Engineer: The target is a YopX protein domain-containing protein from Campylobacter.

Target sequence: MKLSDFDFRVWDGKKYINNIKGGVYIHKINDHIKCLNRNQDCYDYEFELDDLDNSNLEIELFTGLYDKNGKKIYEGDIVSYITFQGTTLFYFVTINKDINIFEIFRIANLEKFELYNRTENDRFSLYLFSKINDMKDIEVIGNIHNKAELLEVKEQK

Starting binder: SGLAELLAKKFREASLDPEKFKKFKEVLKDVKKEVGLEGVREIFREYLNEEVIEKFIENVDDPVLREEIKQRVLEIYKELGIDISLN

Structure prediction before any mutation:
């Protein structure tokens, strides 16, 4: 994977922190990874990094796919698909940690976040999903951490 | 099934148009790689059985297009090794 194809977002248990003042730096030394933040109290000609609390940080990886609006699709996203007949279907994007692939589930009930999961074909690779669908019919509508906001936006709009 | 329903909808859409049909044949190769040939057969038997296909074709008003759809359907079924009879 080229660096230009890599992206991520960070969830701290309460909010996404990718846009915090000072930014988020991924520090990798040998087998250790930690997130740091640039110190905001030093002089402009200084560069100091402070530890973030890493105990609750979750990384959500960019899938390499974009929705119809050019929005990046991340691990944990909820997307809509509008069929040529006008029916709207909902899908959940995740990672299968046993085999390290992006997978997709069809959502049976968006309000309760219930997935179809009766057979092996109820979940399948995100790669296959992108081959079957025209991505111009796919829209990111929310994510696993913002489900309540998703339901409110859906009803108001 | 999420995959099965999606594939069935795309097959019906692709059968209406020669360029979409050509692309669908490539998609079908990828589906076979993920679920195996028998997995694809099971999807077609359950979601794209003879009764479903006949009803779909009957709803197409153009007789020339109906025949084109029949030929594209028969081509895929032959590739999959599934017997089908269309009137």
């Amino acid at each position: 994977m080229k660096l230009s194809d890599f992206d991520f977002r960070v969830w701290d248990g309460k909010k996404y922190i990718n846009n915090i003042k000072g930014g988020v730096y991924i520090h990798k030394i040998n087998d250790h990874i930690k997130c740091l933040n640039r110190n905001q109290d030093c002089y402009d000609y200084e560069f100091e990094l402070d530890d973030l609390d890493n105990s609750n940080l979750e990384i959500e990886l960019f899938t390499g796919l974009y929705d119809k609006n050019g929005k990046k699709i991340y691990e944990g996203d909820i997307v809509s698909y509008i069929t040529f007949q006008g029916t709207t279907l909902f899908y959940f994007v995740t990672i299968n940690k046993d085999i390290n692939i992006f997978e997709i589930f069809r959502i049976a009930n968006l309000e309760k976040f219930e997935l179809y999961n009766r057979t092996e074909n109820d979940r399948f690779s995100l790669y296959l999903f992108s081959k079957i669908n025209d991505m111009k019919d796919i829209e990111v509508i929310g994510n696993i951490h913002n489900k309540a906001e998703l339901l409110e936006v859906k009803e108001q709009k | 099934s999420g995959l099965a329903e999606l594939l069935a909808k795309k097959f019906r859409e692709a059968s209406l148009d020669p360029e979409k049909f050509k692309k669908f044949k490539e998609v079908l190769k990828d589906v076979k790689k993920e679920v195996g040939l028998e997995g694809v057969r099971e999807i077609f038997r359950e979601y794209l059985n003879e009764e479903v296909i006949e009803k779909f074709i009957e709803n197409v008003d153009d007789p020339v297009l109906r025949e084109e759809i029949k030929q594209r359907v028969l081509e895929i079924y032959k590739e999959l090794g599934i017997d089908i009879s269309l009137n």

Analyst: Every structure and binding outcome here is computed, and none is measured.

Engineer: What is your verdict on the binder mutations p.Glu13Trp, p.Glu34Gln and p.Ile43Thr together: a help, a hindrance or neither?

Analyst: A large predicted hindrance, so the start remains the working design. There, binder Glu13 rests against target Phe84, binder Glu34 hydrogen-bonds to target Ser125, and binder Ile43 just grazes target Asn121. The variant has no reliable placement on the target, and I cannot single out one mutation.

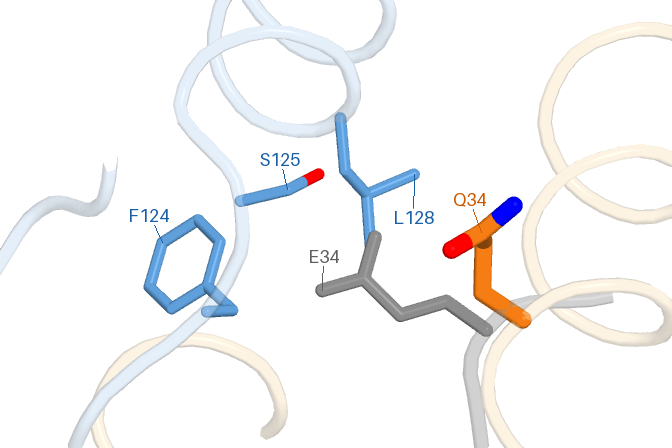
The p.Glu34Gln site is overlaid on the earlier pose near target Ser125 and Leu128, with the old side chain gray, the new one orange and target residues blue. Only one of the repeated predictions is pictured each time, with dashes for its possible hydrogen bonds; the text counts only contacts that most of the models share.

Engineer: Rate p.Gly2Trp as a modification.

Analyst: Very harmful, the prediction says. Binder Gly2, in the first helix, lightly brushes target Arg106, Asn121, Asp122 and Phe124. With tryptophan, no convincing complex emerges. Glycine has no side chain, so a bulky ring may simply lack room. Glycine stays.

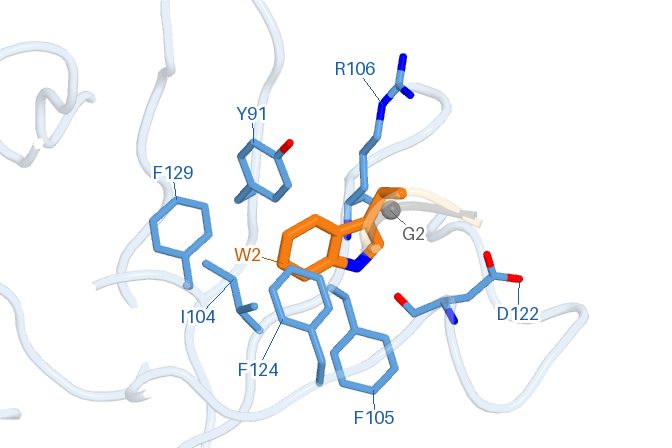
The p.Gly2Trp site is overlaid on the earlier pose beside target Arg106, Asp122 and Phe124.

Engineer: Consider p.Ser1Lys, p.Glu5Asp and p.Lys10Val. Do they raise, lower or preserve binding?

Analyst: They lower predicted binding sharply and are dropped. In the working design, binder Ser1 hydrogen-bonds to the backbone of target Asn121, binder Glu5 forms a salt bridge with target Arg106, and binder Lys10 lies against target Ile132. The shorter aspartate might struggle to reach the arginine, but the variant's pose is too uncertain to tell.

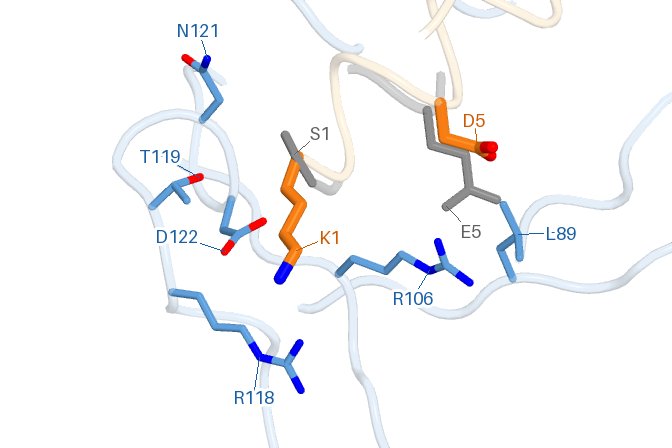
The p.Ser1Lys and p.Glu5Asp sites are overlaid on the earlier pose near target Arg106 and Asn121.

Engineer: Is the variant with p.Leu6Ile, p.Lys9Leu and p.Val27Ile predicted to improve on the working design?

Analyst: Yes, greatly, and all three carry forward. Binder Lys9 only skims the target, whereas Leu9 settles against target Thr83. Binder Arg12, Leu16 and Phe56 also gain contact with target Phe84, suggesting a better-packed nonpolar patch. Binder Ile27 meets target Ile132, as valine does. There are losses too: binder Ile6 gives up target Phe124 and Phe129, and binder Leu3 loses its backbone hydrogen bond with target Asn121. This step alone cannot divide the credit.

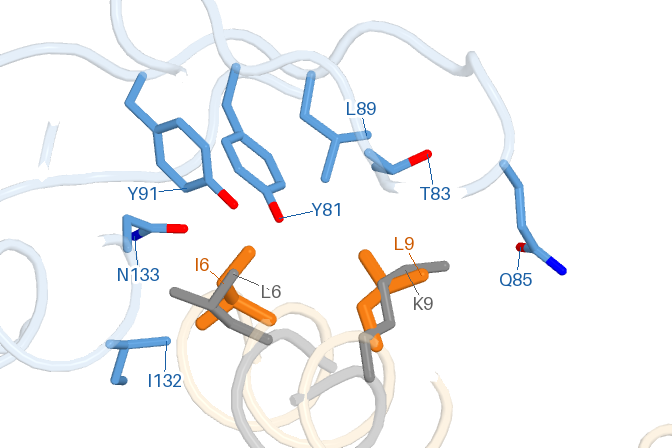
The p.Leu6Ile and p.Lys9Leu sites appear with target Tyr81, Thr83 and Ile132.

Engineer: By your best estimate, do p.Lys10Met, p.Arg12Leu and p.Glu34Lys strengthen, weaken or preserve binding?

Analyst: They weaken it severely in the prediction, leaving no dependable pose, so none is kept. Beforehand, binder Lys10 touches target Ile132, binder Arg12 touches target Phe84, and binder Glu34 hydrogen-bonds to target Ser125. Lysine at 34 reverses the charge and cannot accept those bonds, but its effect is entangled with the other two.

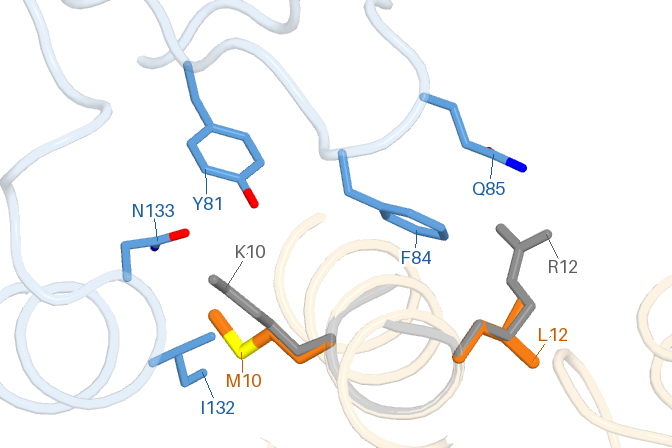
The p.Lys10Met and p.Arg12Leu sites are overlaid on the earlier pose near target Phe84 and Ile132.

Engineer: Is p.Ile6Leu a help, a hindrance or neither?

Analyst: A predicted help, and it joins the working design. Binder Leu6 keeps target Tyr81, Ile132 and Asn133 and regains target Phe124 and Phe129. The two side chains have the same atoms, but leucine branches farther from the backbone, which probably lets it reach those aromatic rings. The earlier gain therefore likely comes from binder Leu9, Ile27 or both.

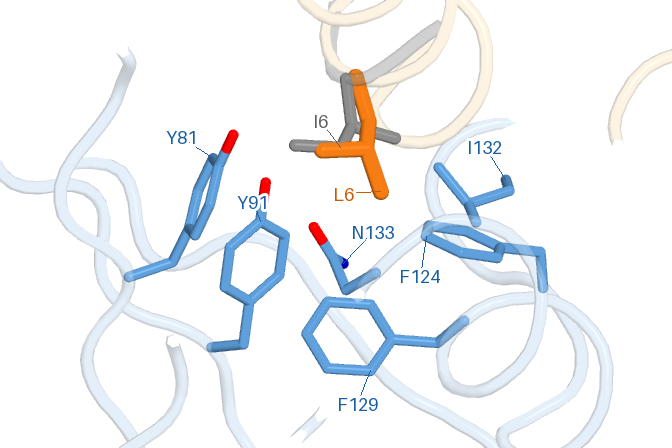
The p.Ile6Leu site appears among target Tyr81, Phe124, Phe129 and Ile132.

Engineer: Rate p.Gly2Trp on this working design.

Analyst: Very harmful to predicted binding, so glycine stays. This time the tryptophan has a modelled position, against target Tyr91, Ile104, Phe105 and Arg106, where glycine makes only glancing contact with the target. However, binder Glu34 loses its hydrogen bonds to target Ser125. I infer that accommodating the ring disturbs the wider fit, outweighing the added local contact.

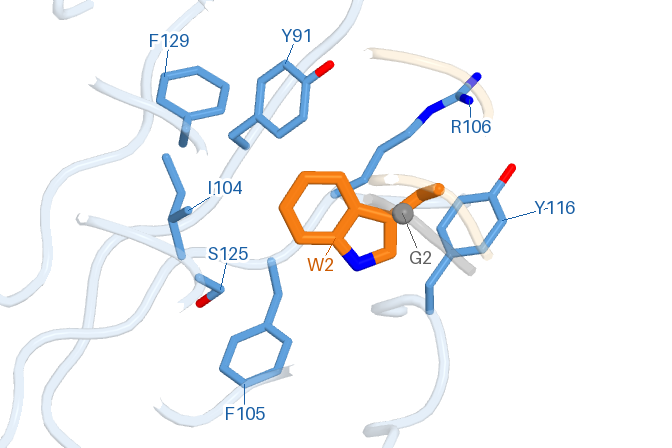
The p.Gly2Trp site appears with target Tyr91, Ile104, Phe105 and Arg106.

Engineer: Consider p.Leu9Asp, p.Asn49Pro and p.Lys55Glu. Is binding raised, lowered or preserved?

Analyst: Lowered, as computed, and the set is dropped. Binder Asp9 still touches target Thr83 and adds hydrogen bonds to target Tyr81 and the Phe84 backbone, while binder Lys10 gains a salt bridge with target Asp137. Yet binder Arg12, Asp30 and Val31 lose target Phe84, Lys131 and Ile132, respectively. Stripping water from a carboxylate may cost more than the new bonds repay. Binder positions 49 and 55 make no lasting target contact, though they could affect the fold.

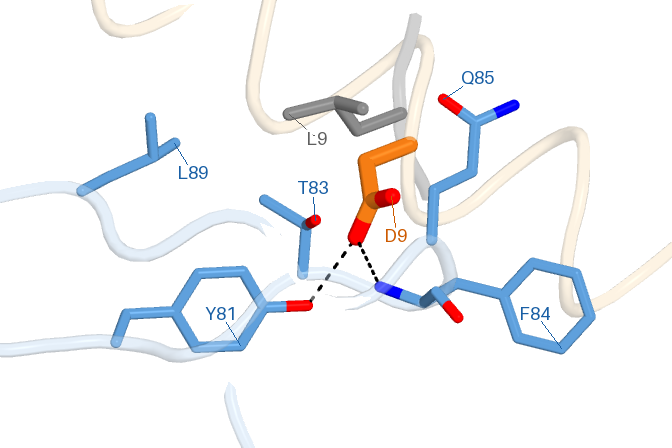
The p.Leu9Asp site appears with target Tyr81, Thr83 and Phe84.

Engineer: Is p.Leu9Ser alone predicted to be an improvement?

Analyst: No, a long step backward. Binder Ser9 trades packing against target Thr83 for a hydrogen bond to target Gln85, and binder Arg12, Asp30 and Val31 lose the same contacts as in the previous step. This isolates position 9, where leucine's nonpolar bulk seems to support the surrounding interface. Leucine stays.

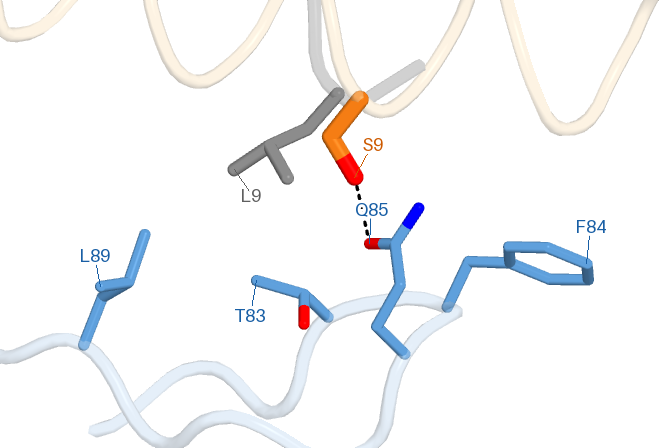
The p.Leu9Ser site appears with target Thr83, Phe84 and Gln85.

Engineer: Would you estimate that p.Val60Thr, p.Tyr77His and p.Ser85Lys strengthen, weaken or preserve binding?

Analyst: They roughly preserve it, by this prediction. Binder positions 60 and 85 lie in loops and 77 in the fifth helix. None engages the target consistently before or after, which probably explains the indifference. The working design is unchanged.

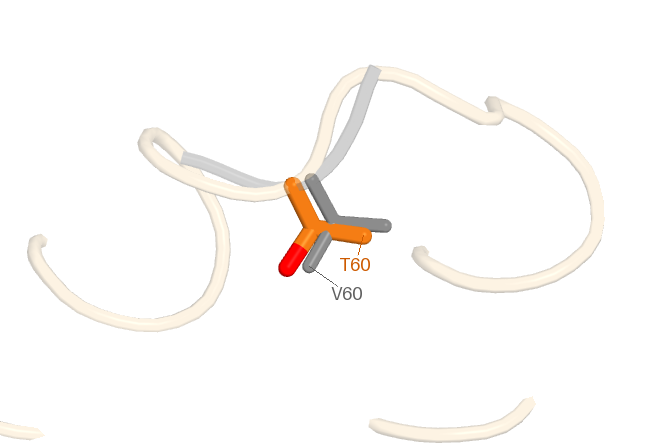
The p.Val60Thr site appears with no target residue close enough to draw.

Engineer: Your verdict on p.Glu34Met: help, hindrance or neither?

Analyst: Neither, really, in the prediction, so glutamate stays. Binder Met34, in the second helix, keeps contact with target Leu128 but lacks the hydrogen bonds to target Ser125, and binder Asp30 comes away from target Lys131. Those bonds look dispensable when methionine covers the leucine, so their loss alone probably does not explain the earlier setbacks.

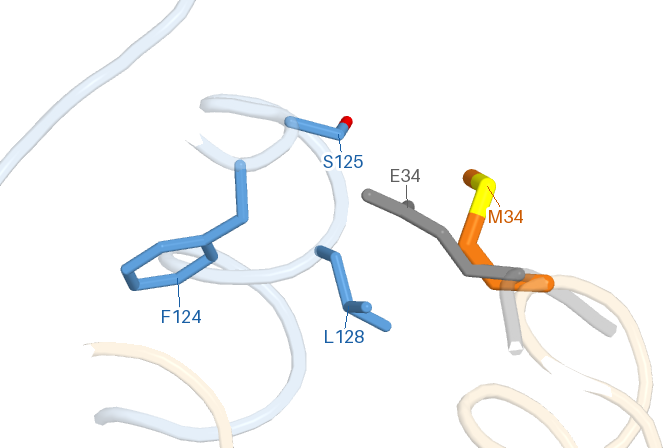
The p.Glu34Met site appears with target Phe124, Ser125 and Leu128.

Engineer: Rate p.Leu3Lys, p.Glu5Phe and p.Glu13Asp as a set.

Analyst: Very harmful, as modelled, with no trustworthy pose, so they are discarded. Binder Leu3 normally nestles against target Phe124 and Leu128, a greasy surface that seems ill suited to lysine. Phenylalanine cannot replace binder Glu5's salt bridge with target Arg106, and aspartate shortens the side chain touching target Phe84. Any of these could contribute.

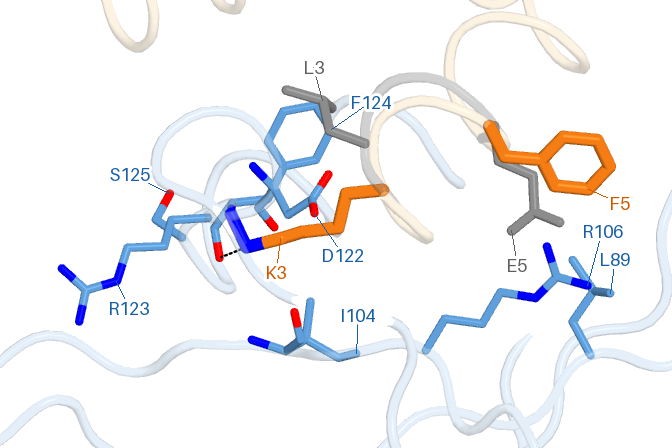
The p.Leu3Lys and p.Glu5Phe sites are overlaid on the earlier pose near target Arg106 and Phe124.

Engineer: Consider p.Leu6Ile, p.Leu9Glu and p.Asp30Lys. Do they raise, lower or preserve binding?

Analyst: They lower expected binding greatly and are not kept. Binder Ile6 loses target Phe124. Binder Glu9 retains target Thr83, adds target Tyr81 and Phe84, and hydrogen-bonds to the latter's backbone, but puts a charge where leucine does well. Binder Lys30 touches target Lys131 as aspartate does, now pairing like charges. All three are plausible liabilities.

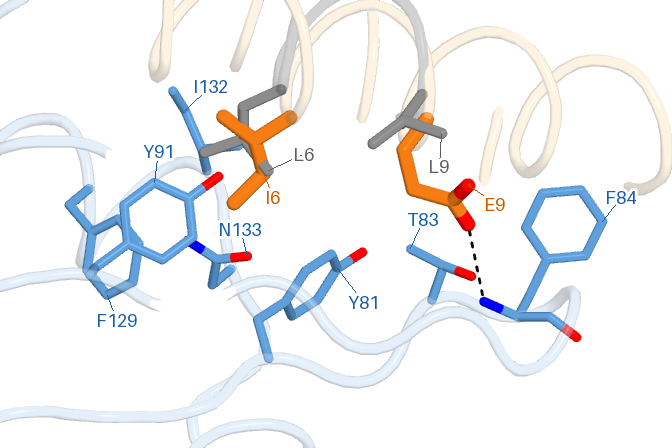
The p.Leu6Ile and p.Leu9Glu sites appear with target Tyr81, Thr83, Phe84 and Phe129.

Engineer: Are p.Gly2Thr, p.Leu9Ser and p.Val31Met together predicted to improve on the working design?

Analyst: No, they fall far behind, and the working design stands. The variant cannot be placed with confidence. Serine at binder position 9, by target Thr83, is already damaging alone. Threonine might crowd binder Gly2's site, and methionine might disturb binder Val31's fit against target Ile132, but this step establishes neither.

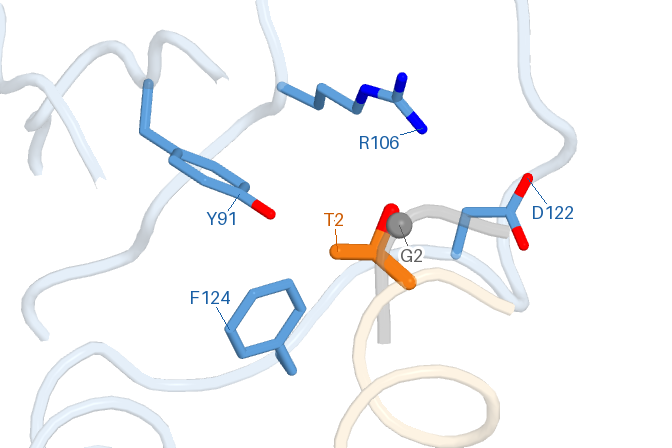
The p.Gly2Thr site is overlaid on the earlier pose near target Tyr91, Arg106, Asp122 and Phe124.

Engineer: What is your estimate for p.Lys10His, p.Arg12Leu and p.Asp30Glu: stronger, weaker or unchanged binding?

Analyst: Stronger, by this prediction, and all three carry forward. Binder His10 keeps lysine's contacts with target Ile132 and Asn133 and adds hydrogen bonds to target Tyr81 and Asn133; its ring can both donate and accept. Binder Leu12 takes over arginine's contact with target Phe84. Binder Glu30 stays against target Lys131 and, perhaps through its extra length, hydrogen-bonds to target Tyr127. The credit belongs to the set.

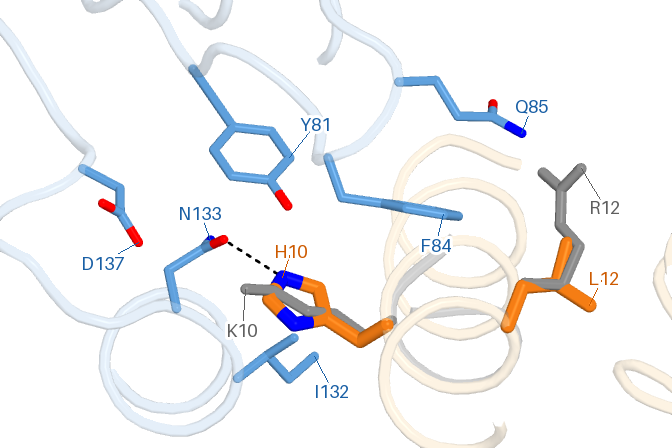
The p.Lys10His and p.Arg12Leu sites appear with target Tyr81, Phe84, Ile132 and Asn133.

Engineer: Are p.Ser1Asn, p.Leu9Phe and p.Ile27Gln a help, a hindrance or neither?

Analyst: A major predicted hindrance, with no settled pose, so none is adopted. In the working design, binder Ser1, Leu9 and Ile27 touch target Asp122, Thr83 and Ile132, respectively. Phenylalanine may be too bulky, or glutamine too polar beside the target isoleucine, but their effects cannot be separated.

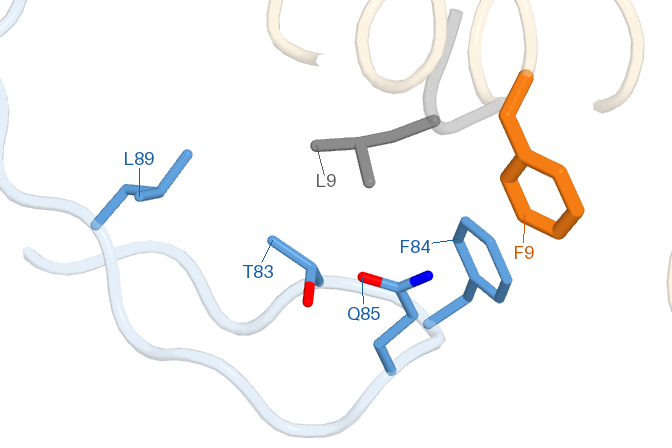
The p.Leu9Phe site is overlaid on the earlier pose near target Thr83 and Phe84.

Engineer: Which design ranks best overall?

Analyst: The one carrying p.Lys9Leu, p.Lys10His, p.Arg12Leu, p.Val27Ile and p.Asp30Glu, which is predicted to bind far better than the start.

Its sequence: SGLAELLALHFLEASLDPEKFKKFKEILKEVKKEVGLEGVREIFREYLNEEVIEKFIENVDDPVLREEIKQRVLEIYKELGIDISLN

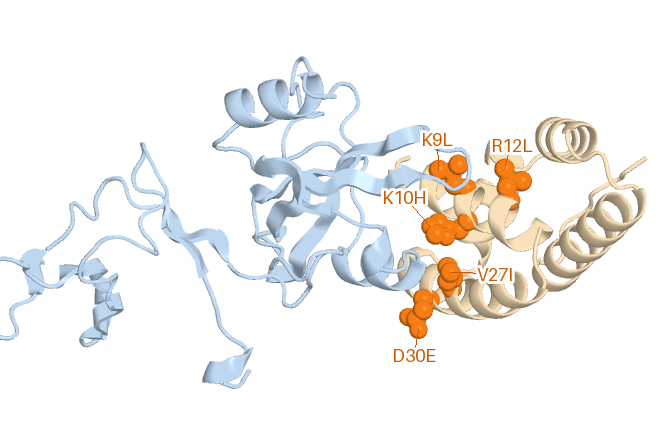
The whole final complex shows the target in pale blue and the binder in pale orange, with side chains that differ from the start as orange spheres.

Engineer: What does this target want from a binder?

Analyst: The predictions favor well-fitted nonpolar side chains on the binder's first two helices. The clearest cases are binder Leu6, reaching target Phe124 and Phe129, and binder Leu9 against target Thr83, with tiny Gly2 nearby on the same helix. Less directly supported are binder Leu3 on target Phe124 and Leu128, binder Ile27 and Val31 on target Ile132, and binder Leu12, Leu16 and Phe56 around target Phe84.

The favored design also has polar partners: binder Glu5 for target Arg106, binder His10 for target Tyr81 and Asn133, and binder Glu30 for target Tyr127, though none is varied alone. Binder position 34 accepts glutamate or methionine beside target Leu128.

On the binder, the predictions argue against bulk at position 2, isoleucine at 6, and serine or, less certainly, acidic residues at 9. They favor new hydrogen bonds where the existing packing survives.